Substitutions in a minibinder against a mycobacterial TetR family regulator

The target is a TetR family transcriptional regulator from Mycobacteriaceae, possibly just one domain of it. Its binding site runs from a histidine-containing loop and neighbouring short helices, through a second loop, onto a long helix, mixing hydrophobic patches with charged side chains.

Target sequence: MAHNDIERKQVEDAIERLIAGNPLHTVGHHTVVALAKESGIHRTRLYEQYPDLISDFKQLAQQAISPKLIIATSFELAEARKRARDLAAENTRLRERIRTLSAVVTELSIEHGQNHVVRIRT

Starting binder, 94 residues: GLSEREIRRAADELIFIIEDVYDLSDELSPDELYDELEARVTAFADEIEDDDDALEIGRRAMEIYIDEAPGEPLGQVIARAAFRLVEGAVARRN

Co-folded model of the target and the binder:
Amino acid sequence: MAHNDIERKQVEDAIERLIAGNPLHTVGHHTVVALAKESGIHRTRLYEQYPDLISDFKQLAQQAISPKLIIATSFELAEARKRARDLAAENTRLRERIRTLSAVVTELSIEHGQNHVVRIRT
Amino acid sequence: GLSEREIRRAADELIFIIEDVYDLSDELSPDELYDELEARVTAFADEIEDDDDALEIGRRAMEIYIDEAPGEPLGQVIARAAFRLVEGAVARRN
Repeated sequence: MAHNDIERKQVEDAIERLIAGNPLHTVGHHTVVALAKESGIHRTRLYEQYPDLISDFKQLAQQAISPKLIIATSFELAEARKRARDLAAENTRLRERIRTLSAVVTELSIEHGQNHVVRIRT
Repeated sequence: GLSEREIRRAADELIFIIEDVYDLSDELSPDELYDELEARVTAFADEIEDDDDALEIGRRAMEIYIDEAPGEPLGQVIARAAFRLVEGAVARRN
């Protein structure tokens, strides 16, 4: 009983620190991973023993939206540009492979036709 | 394939990778942050032999992380990018 009261208090205090922007053990993100790290309680145990506190934390975190919205857009742009470059490079590699295989098929077709053109005497 | 327990454990590992990358967001530019995510997630996905398991792990980790980060727009886009990186890693090895 006293042990669970202490652990529950540890989770409650960690929530308060994260929401207030005063983390002790994390960089202070408003994620359940950060709550686990800040409280020292595993994510599995948080869900099993303190689902009410997880629900409260998510609700409070949703109301205190992170100021990183502009950075999120910049990250999405960085991803999109990198993916476009990677796709273009892959497209180039695939086109070269198709050209090579087409040349091989053509050469094999010529060889097949030459092997079929046996000297036929009329 | 992997058992359900192994899939859950792998998804937890990827969730922590996503958070660890997000922890660097004040230190890295967006381009550097993406490169860091790509390196870690590709290495993670390459260790999962079965393509369907890798995709399930990636999808599950993304969904859980987003649900656990309702007020974190940067964390959410990192999680989505992580799943797309798993998809890309699987696609390249086929």

Every structure and every verdict on binding here comes from computation, with no experimental measurement behind it.

Binder helices 1 and 3 meet the target around Val32, Val33 and Arg43, while helices 2 and 4 surround target Phe75. All substitutions are in the binder. Each design is built on and compared with the incumbent, the best design so far, which stays in place unless a replacement is stated.

Design 1. Combining p.Tyr34Met, p.Ile64Leu and p.Glu68Ile is predicted to weaken binding greatly. In the incumbent, Tyr34 of helix 2 lies against target Phe75, Glu79 and Lys82. On helix 3, Ile64 grazes target Arg43, while Glu68 forms a salt bridge with that arginine and hydrogen bonds to target Tyr47 and the Val32 backbone. The variant has no reliable placement, so its contacts cannot identify the cause.

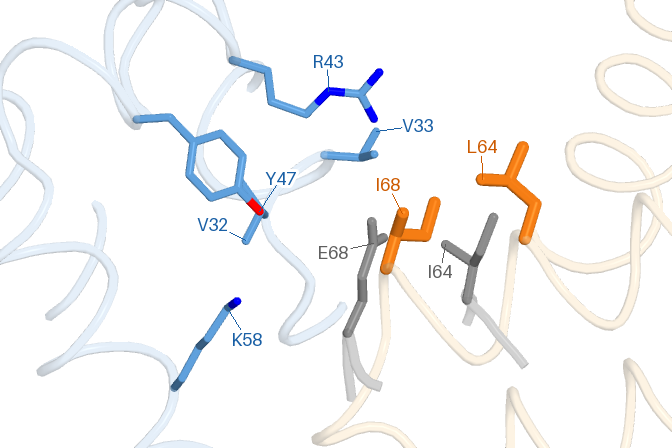
Substitutions p.Glu68Ile and p.Ile64Leu near target Val32, Arg43 and Tyr47, with old side chains gray, new ones orange and target residues blue. Each close-up shows one of several predicted models, with close polar atoms joined by dashes; a bond that most other predictions lack is treated as absent in the text.

Design 2. With p.Leu33Gln, p.Pro73Asp and p.Leu74Val, the modelled interface deteriorates sharply. Gln33 on helix 2 still meets target Phe75. On helix 4, Asp73 gives up proline's contact with target Leu69, and the shorter Val74 no longer reaches Phe75. Binder Ser25 and Asp26 also release target Lys68. Poorer hydrophobic packing is a plausible cause, though no single substitution can be blamed.

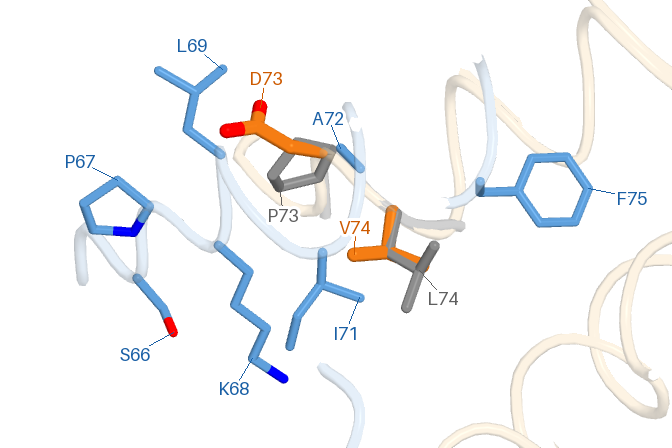
Substitutions p.Leu74Val and p.Pro73Asp beside target Lys68, Leu69, Ile71, Ala72 and Phe75.

Design 3. The helix 4 substitution p.Arg84Val is expected to reduce affinity. Arg84 forms a salt bridge with target Glu79, despite lying near the like-charged target Arg83. Short, neutral valine hardly reaches either, suggesting that the bridge is worth more than the repulsion costs.

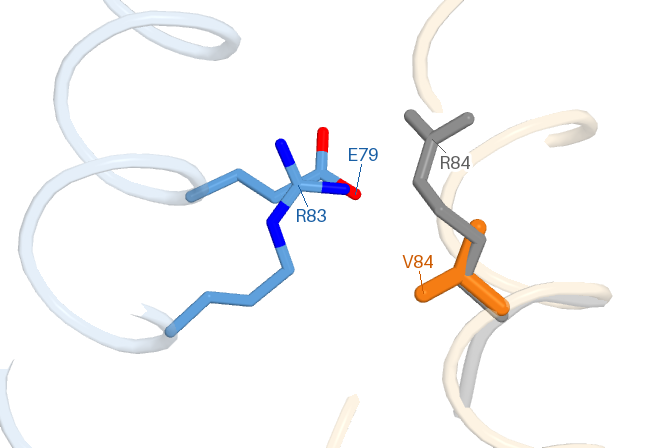
Substitution p.Arg84Val opposite target Glu79 and Arg83.

Design 4. On its own, p.Leu74Glu is predicted to impair binding severely. Leu74 nestles among target Lys68, Ile71, Ala72 and Phe75, whereas glutamate keeps only Ile71 and Ala72. Binder Ser25 also loses its hydrogen bond to target Lys68. A carboxylate is costly to strip of water and probably suits this hydrophobic patch poorly. The shared loss of Phe75 contact in design 2 suggests that reach matters too.

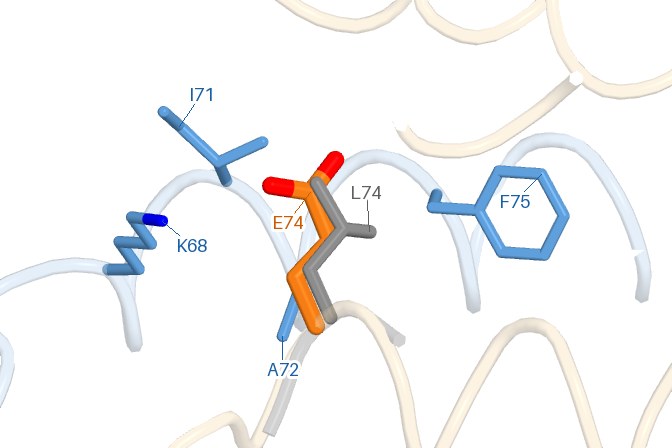
Substitution p.Leu74Glu among target Lys68, Ile71, Ala72 and Phe75.

Design 5. After p.Glu68Gly in helix 3, predicted binding is essentially unchanged. The side-chain contacts with target Val32, Arg43 and Tyr47 vanish, but the backbone hydrogen bond to Val32 survives, and binder Tyr65 now rests against target Val33. The glutamate may contribute less than its contacts imply, or the new packing may compensate.

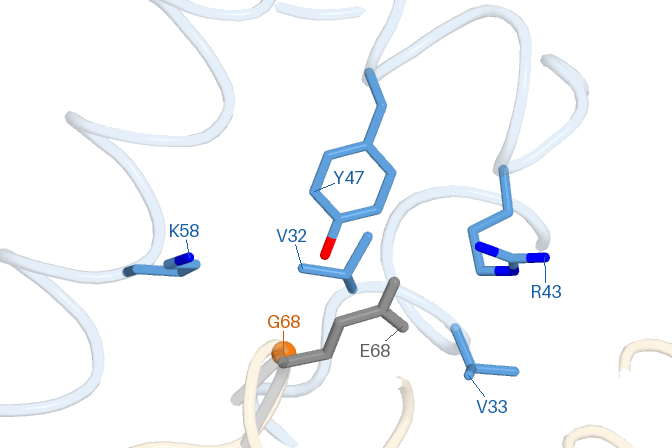
Substitution p.Glu68Gly near target Val32, Arg43 and Tyr47.

Design 6. Together, p.Glu13Gln, p.Leu37Val and p.Val77Ala are predicted to strengthen binding. Position 13 on helix 1 has no lasting target contact either way, and position 37 on helix 2 loses a marginal one with target Phe75. On helix 4, Ala77 lets go of target Ala72 but keeps Phe75 and Glu76. Binder Arg80 gains a salt bridge to that glutamate, while binder Phe16 leaves target Lys37. Smaller side chains may let helix 4 settle closer, though the credit cannot be divided. All three are carried forward in the new incumbent.

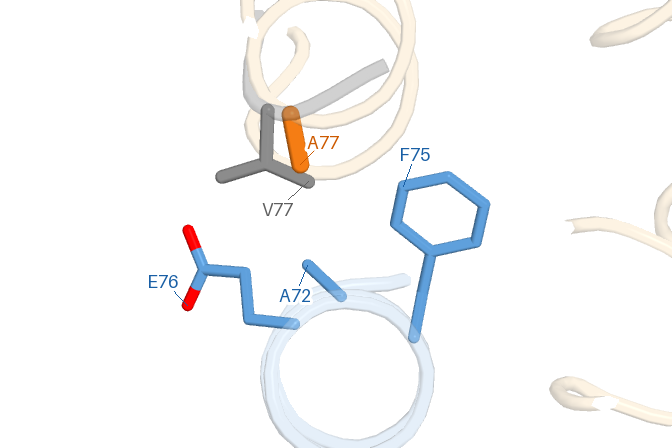
Substitution p.Val77Ala facing target Ala72, Phe75 and Glu76.

Design 7. The set p.Pro70Leu, p.Glu72Leu and p.Leu74Phe is expected to reduce affinity drastically. In the incumbent's loop between helices 3 and 4, Pro70 touches target Lys58 and Gln62, and Glu72 hydrogen bonds to the target His30 backbone. Leucine offers neither proline's rigidity nor glutamate's acceptor oxygens, and phenylalanine may crowd the Leu74 site. These remain guesses, because the variant finds no dependable binding position.

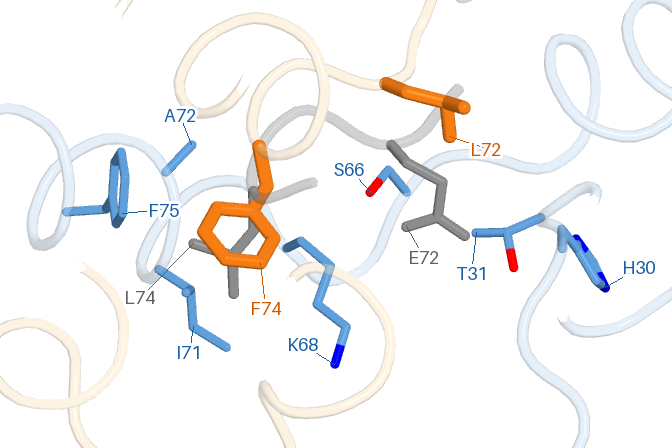
Substitutions p.Leu74Phe and p.Glu72Leu near target His30, Lys68, Ile71 and Phe75.

Design 8. Introducing p.Arg8Trp into helix 1 is predicted to weaken binding. Neither side chain touches the target consistently, and binder Phe16 even regains contact with target Lys37. The contacts do not explain this result.

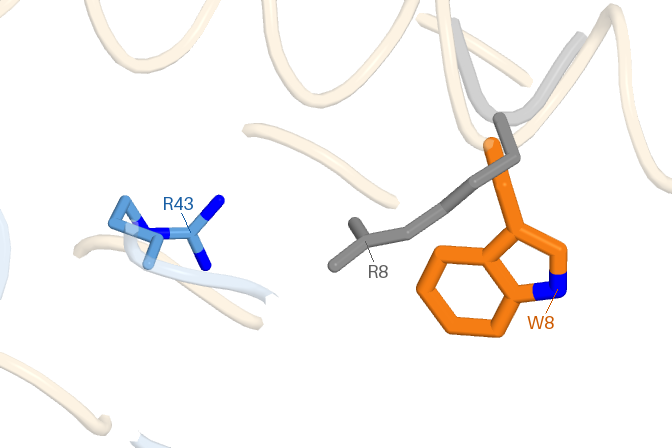
Substitution p.Arg8Trp, shown with target Arg43.

Design 9. The modelled interface deteriorates greatly under p.Ser25Gln, p.Glu68Phe and p.Glu72Asn. Position 25 on helix 1 loses its hydrogen bond to target Lys68, and neither Phe68 nor Asn72 holds a stable contact. The binder shifts, and helix 1 surrenders the links from Asp12 to target Arg43, Phe16 to target Val33 and Glu19 to target Thr31. The damage thus spreads well beyond the substituted positions.

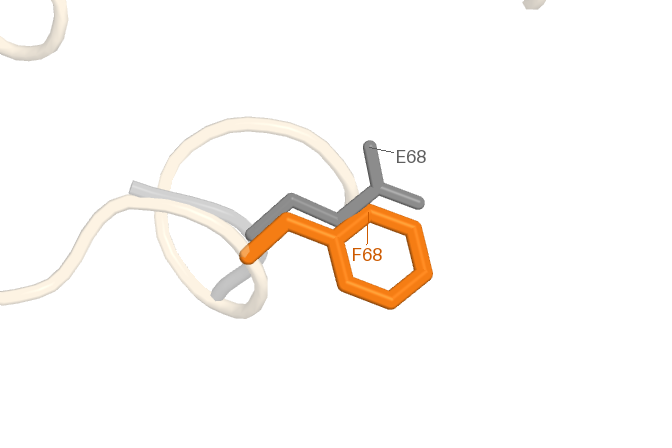
Substitution p.Glu68Phe, with the old binder overlaid on the new pose and no target residue near enough to draw.

Design 10. Making p.Leu33Met, p.Ile64Phe and p.Glu68Leu is predicted to impair binding heavily. Met33 keeps target Phe75, and Phe64 now leans on target Arg43. Leu68 retains the backbone bond to target Val32 and touches Val33 and Arg43, but cannot form glutamate's salt bridge. Meanwhile binder Phe16 loses both Val33 and Arg43, and binder Glu19 its bond to target Thr31. Since glycine is tolerated at 68, the likelier problem is helix 3 crowding out helix 1.

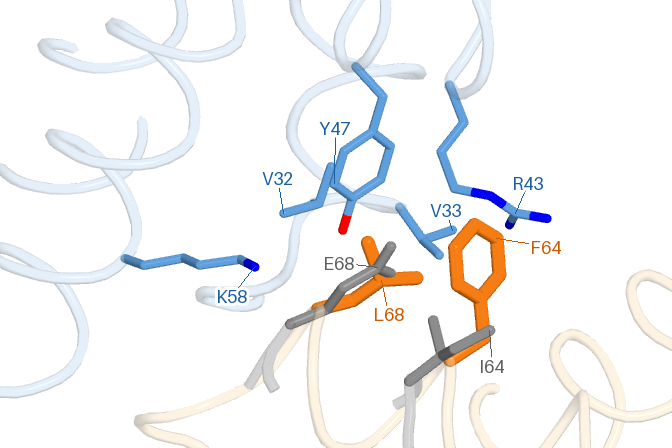
Substitutions p.Glu68Leu and p.Ile64Phe beside target Val32, Val33, Arg43 and Tyr47.

Design 11. A large drop in affinity is expected from p.Asp26Asn, p.Tyr65Val and p.Arg84Phe. Asn26 on helix 1 trades a salt bridge with target Lys68 for a hydrogen bond, and Val65 on helix 3 loses a faint contact with target Thr31. Phe84 lies against target Arg83 but, like valine earlier, cannot pair with Glu79. Binder Asp12 and Phe16 also lose their partners, so the cost may extend beyond the neutralized charges.

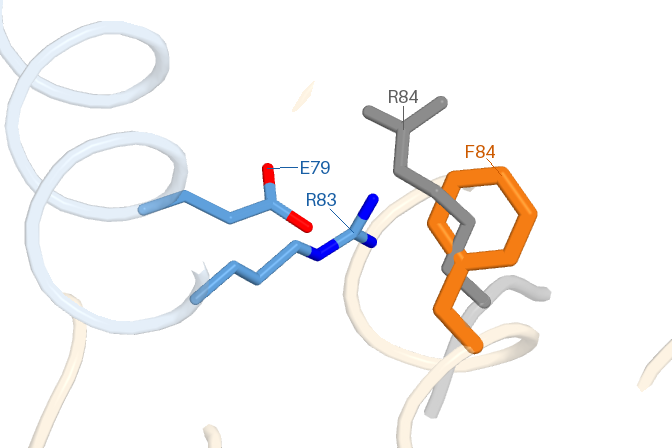
Substitution p.Arg84Phe opposite target Glu79 and Arg83.

Design 12. The loop substitution p.Gly71Asn is predicted to improve binding. In the incumbent, Gly71 only brushes target Ala61, Gln62 and Ser66. Asparagine hydrogen bonds to the backbones of target Ala61 and Ala64 and to Ser66, and fits against Gln62 and Ser66. Binder Pro73 also gains contact with target Pro67. An amide both donates and accepts hydrogen bonds, which probably suits the available backbone groups where this target helix ends. This design becomes the incumbent.

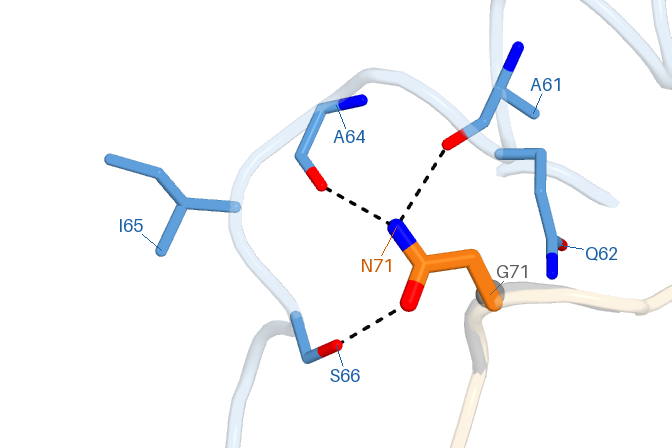
Substitution p.Gly71Asn beside target Ala61, Gln62, Ala64 and Ser66.

Design 13. With p.Glu68Leu, p.Glu72Val and p.Ile78Val, binding is predicted to weaken markedly. Val78 on helix 4 keeps target Phe75, but Val72 loses the bond to target His30. Leu68 abandons target Val32 and sits against Tyr47 and Lys58 as the binder moves. Binder Glu19 switches from target Thr31 to Arg43 and Tyr47, and the Asp12 salt bridge breaks. The new contacts apparently fail to repay the old.

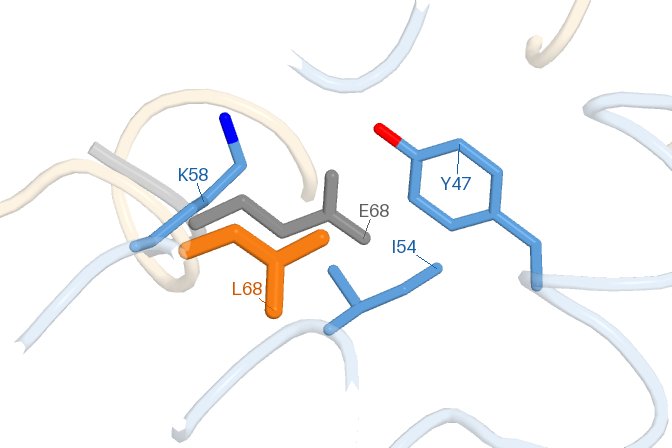
Substitution p.Glu68Leu near target Tyr47, Ile54 and Lys58, with the old binder overlaid on the new pose.

Design 14. Under p.Asp12Leu alone, the modelled interface deteriorates severely. Asp12 on helix 1 forms a salt bridge with target Arg43, whereas leucine rests on target Tyr47. Further along the helix, Phe16 loses target Val33 and Glu19 loses target Thr31. The charge pair therefore seems to hold helix 1 in register, a job that nonpolar contact does not replace.

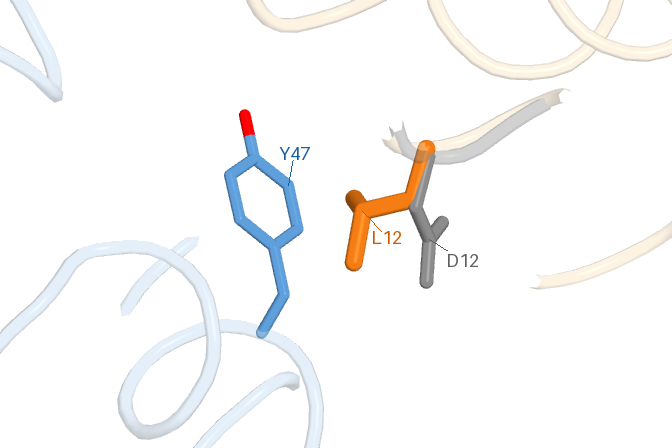
Substitution p.Asp12Leu beside target Tyr47, with the old binder overlaid on the new pose.

Design 15. Also on helix 1, p.Ile15Thr is expected to reduce affinity. Ile15 lightly touches target Val33 and Arg43, and threonine forms a hydrogen bond to Arg43. Binder Phe16 regains target Lys37, while binder Pro73 loses target Ser66. The contacts give no clear reason, although the new bond may not offset the lost hydrophobic bulk.

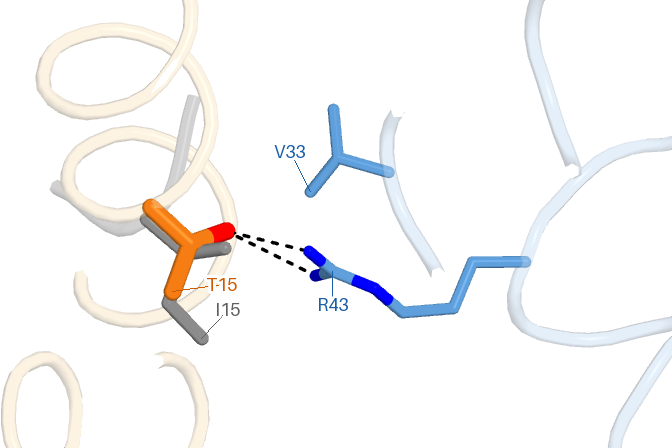
Substitution p.Ile15Thr near target Val33 and Arg43.

Design 16. The combination of p.Phe16Met, p.Glu68Met and p.Glu72Gln is predicted to impair binding greatly. The binder is displaced, with Met16 leaving target Val33 for a patch of Arg43, Thr44 and Tyr47, and Met68 leaving target Val32 to lie against Tyr47 and Ile54. Gln72 keeps its bond to target His30 and adds one to Lys58. Despite new salt bridges elsewhere, Asp12 and Glu19 lose their original partners, again suggesting that the placement of helix 1 matters.

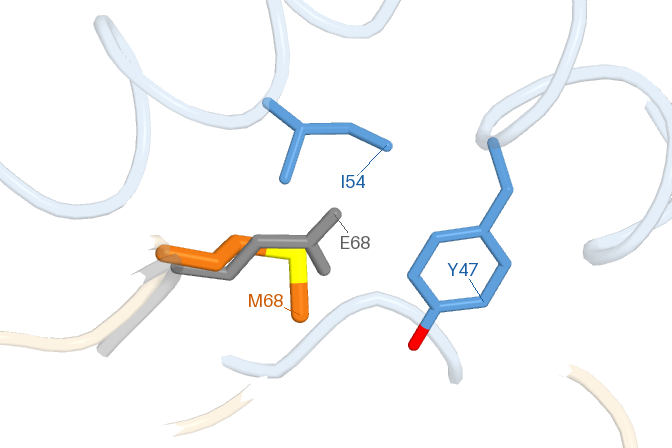
Substitution p.Glu68Met near target Tyr47 and Ile54, with the old binder overlaid on the new pose.

The best overall is design 12, carrying p.Glu13Gln, p.Leu37Val, p.Gly71Asn and p.Val77Ala. Its interface is confidently modelled, and it is predicted to bind far better than the starting design.

Final sequence: GLSEREIRRAADQLIFIIEDVYDLSDELSPDELYDEVEARVTAFADEIEDDDDALEIGRRAMEIYIDEAPNEPLGQAIARAAFRLVEGAVARRN

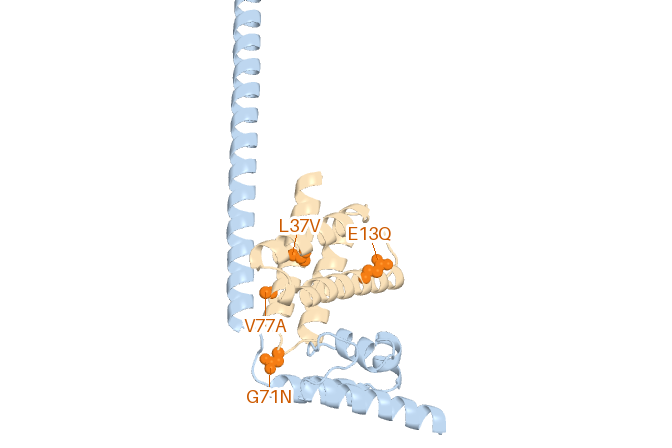
The final complex, with the target pale blue, the binder pale orange and side chains that differ from the start as orange spheres.

For this target, the predictions favor an acidic binder residue at 12 to pair with target Arg43, leucine at 74 to reach target Phe75, and asparagine at 71 to hydrogen bond with the target around Ala61 to Ser66. They also favor arginine at 84 opposite target Glu79, and keeping Arg8 and Ile15, for less obvious reasons. Gln13, Val37 and Ala77 are supported only as a set. Binder Phe16 against target Val33, Glu19 against target Thr31, and Ser25 and Asp26 against target Lys68 accompany the better models, though none is tested alone.

The predictions argue against a charge at 74 and against swapping the salt bridges at 12 or 84 for hydrophobic side chains. Position 68 tolerates glutamate or glycine, both keeping the backbone bond to target Val32. Large hydrophobic residues there always fare badly, but appear only alongside other substitutions. Above all, the models disfavor new contacts that come at the price of pulling helix 1 out of place.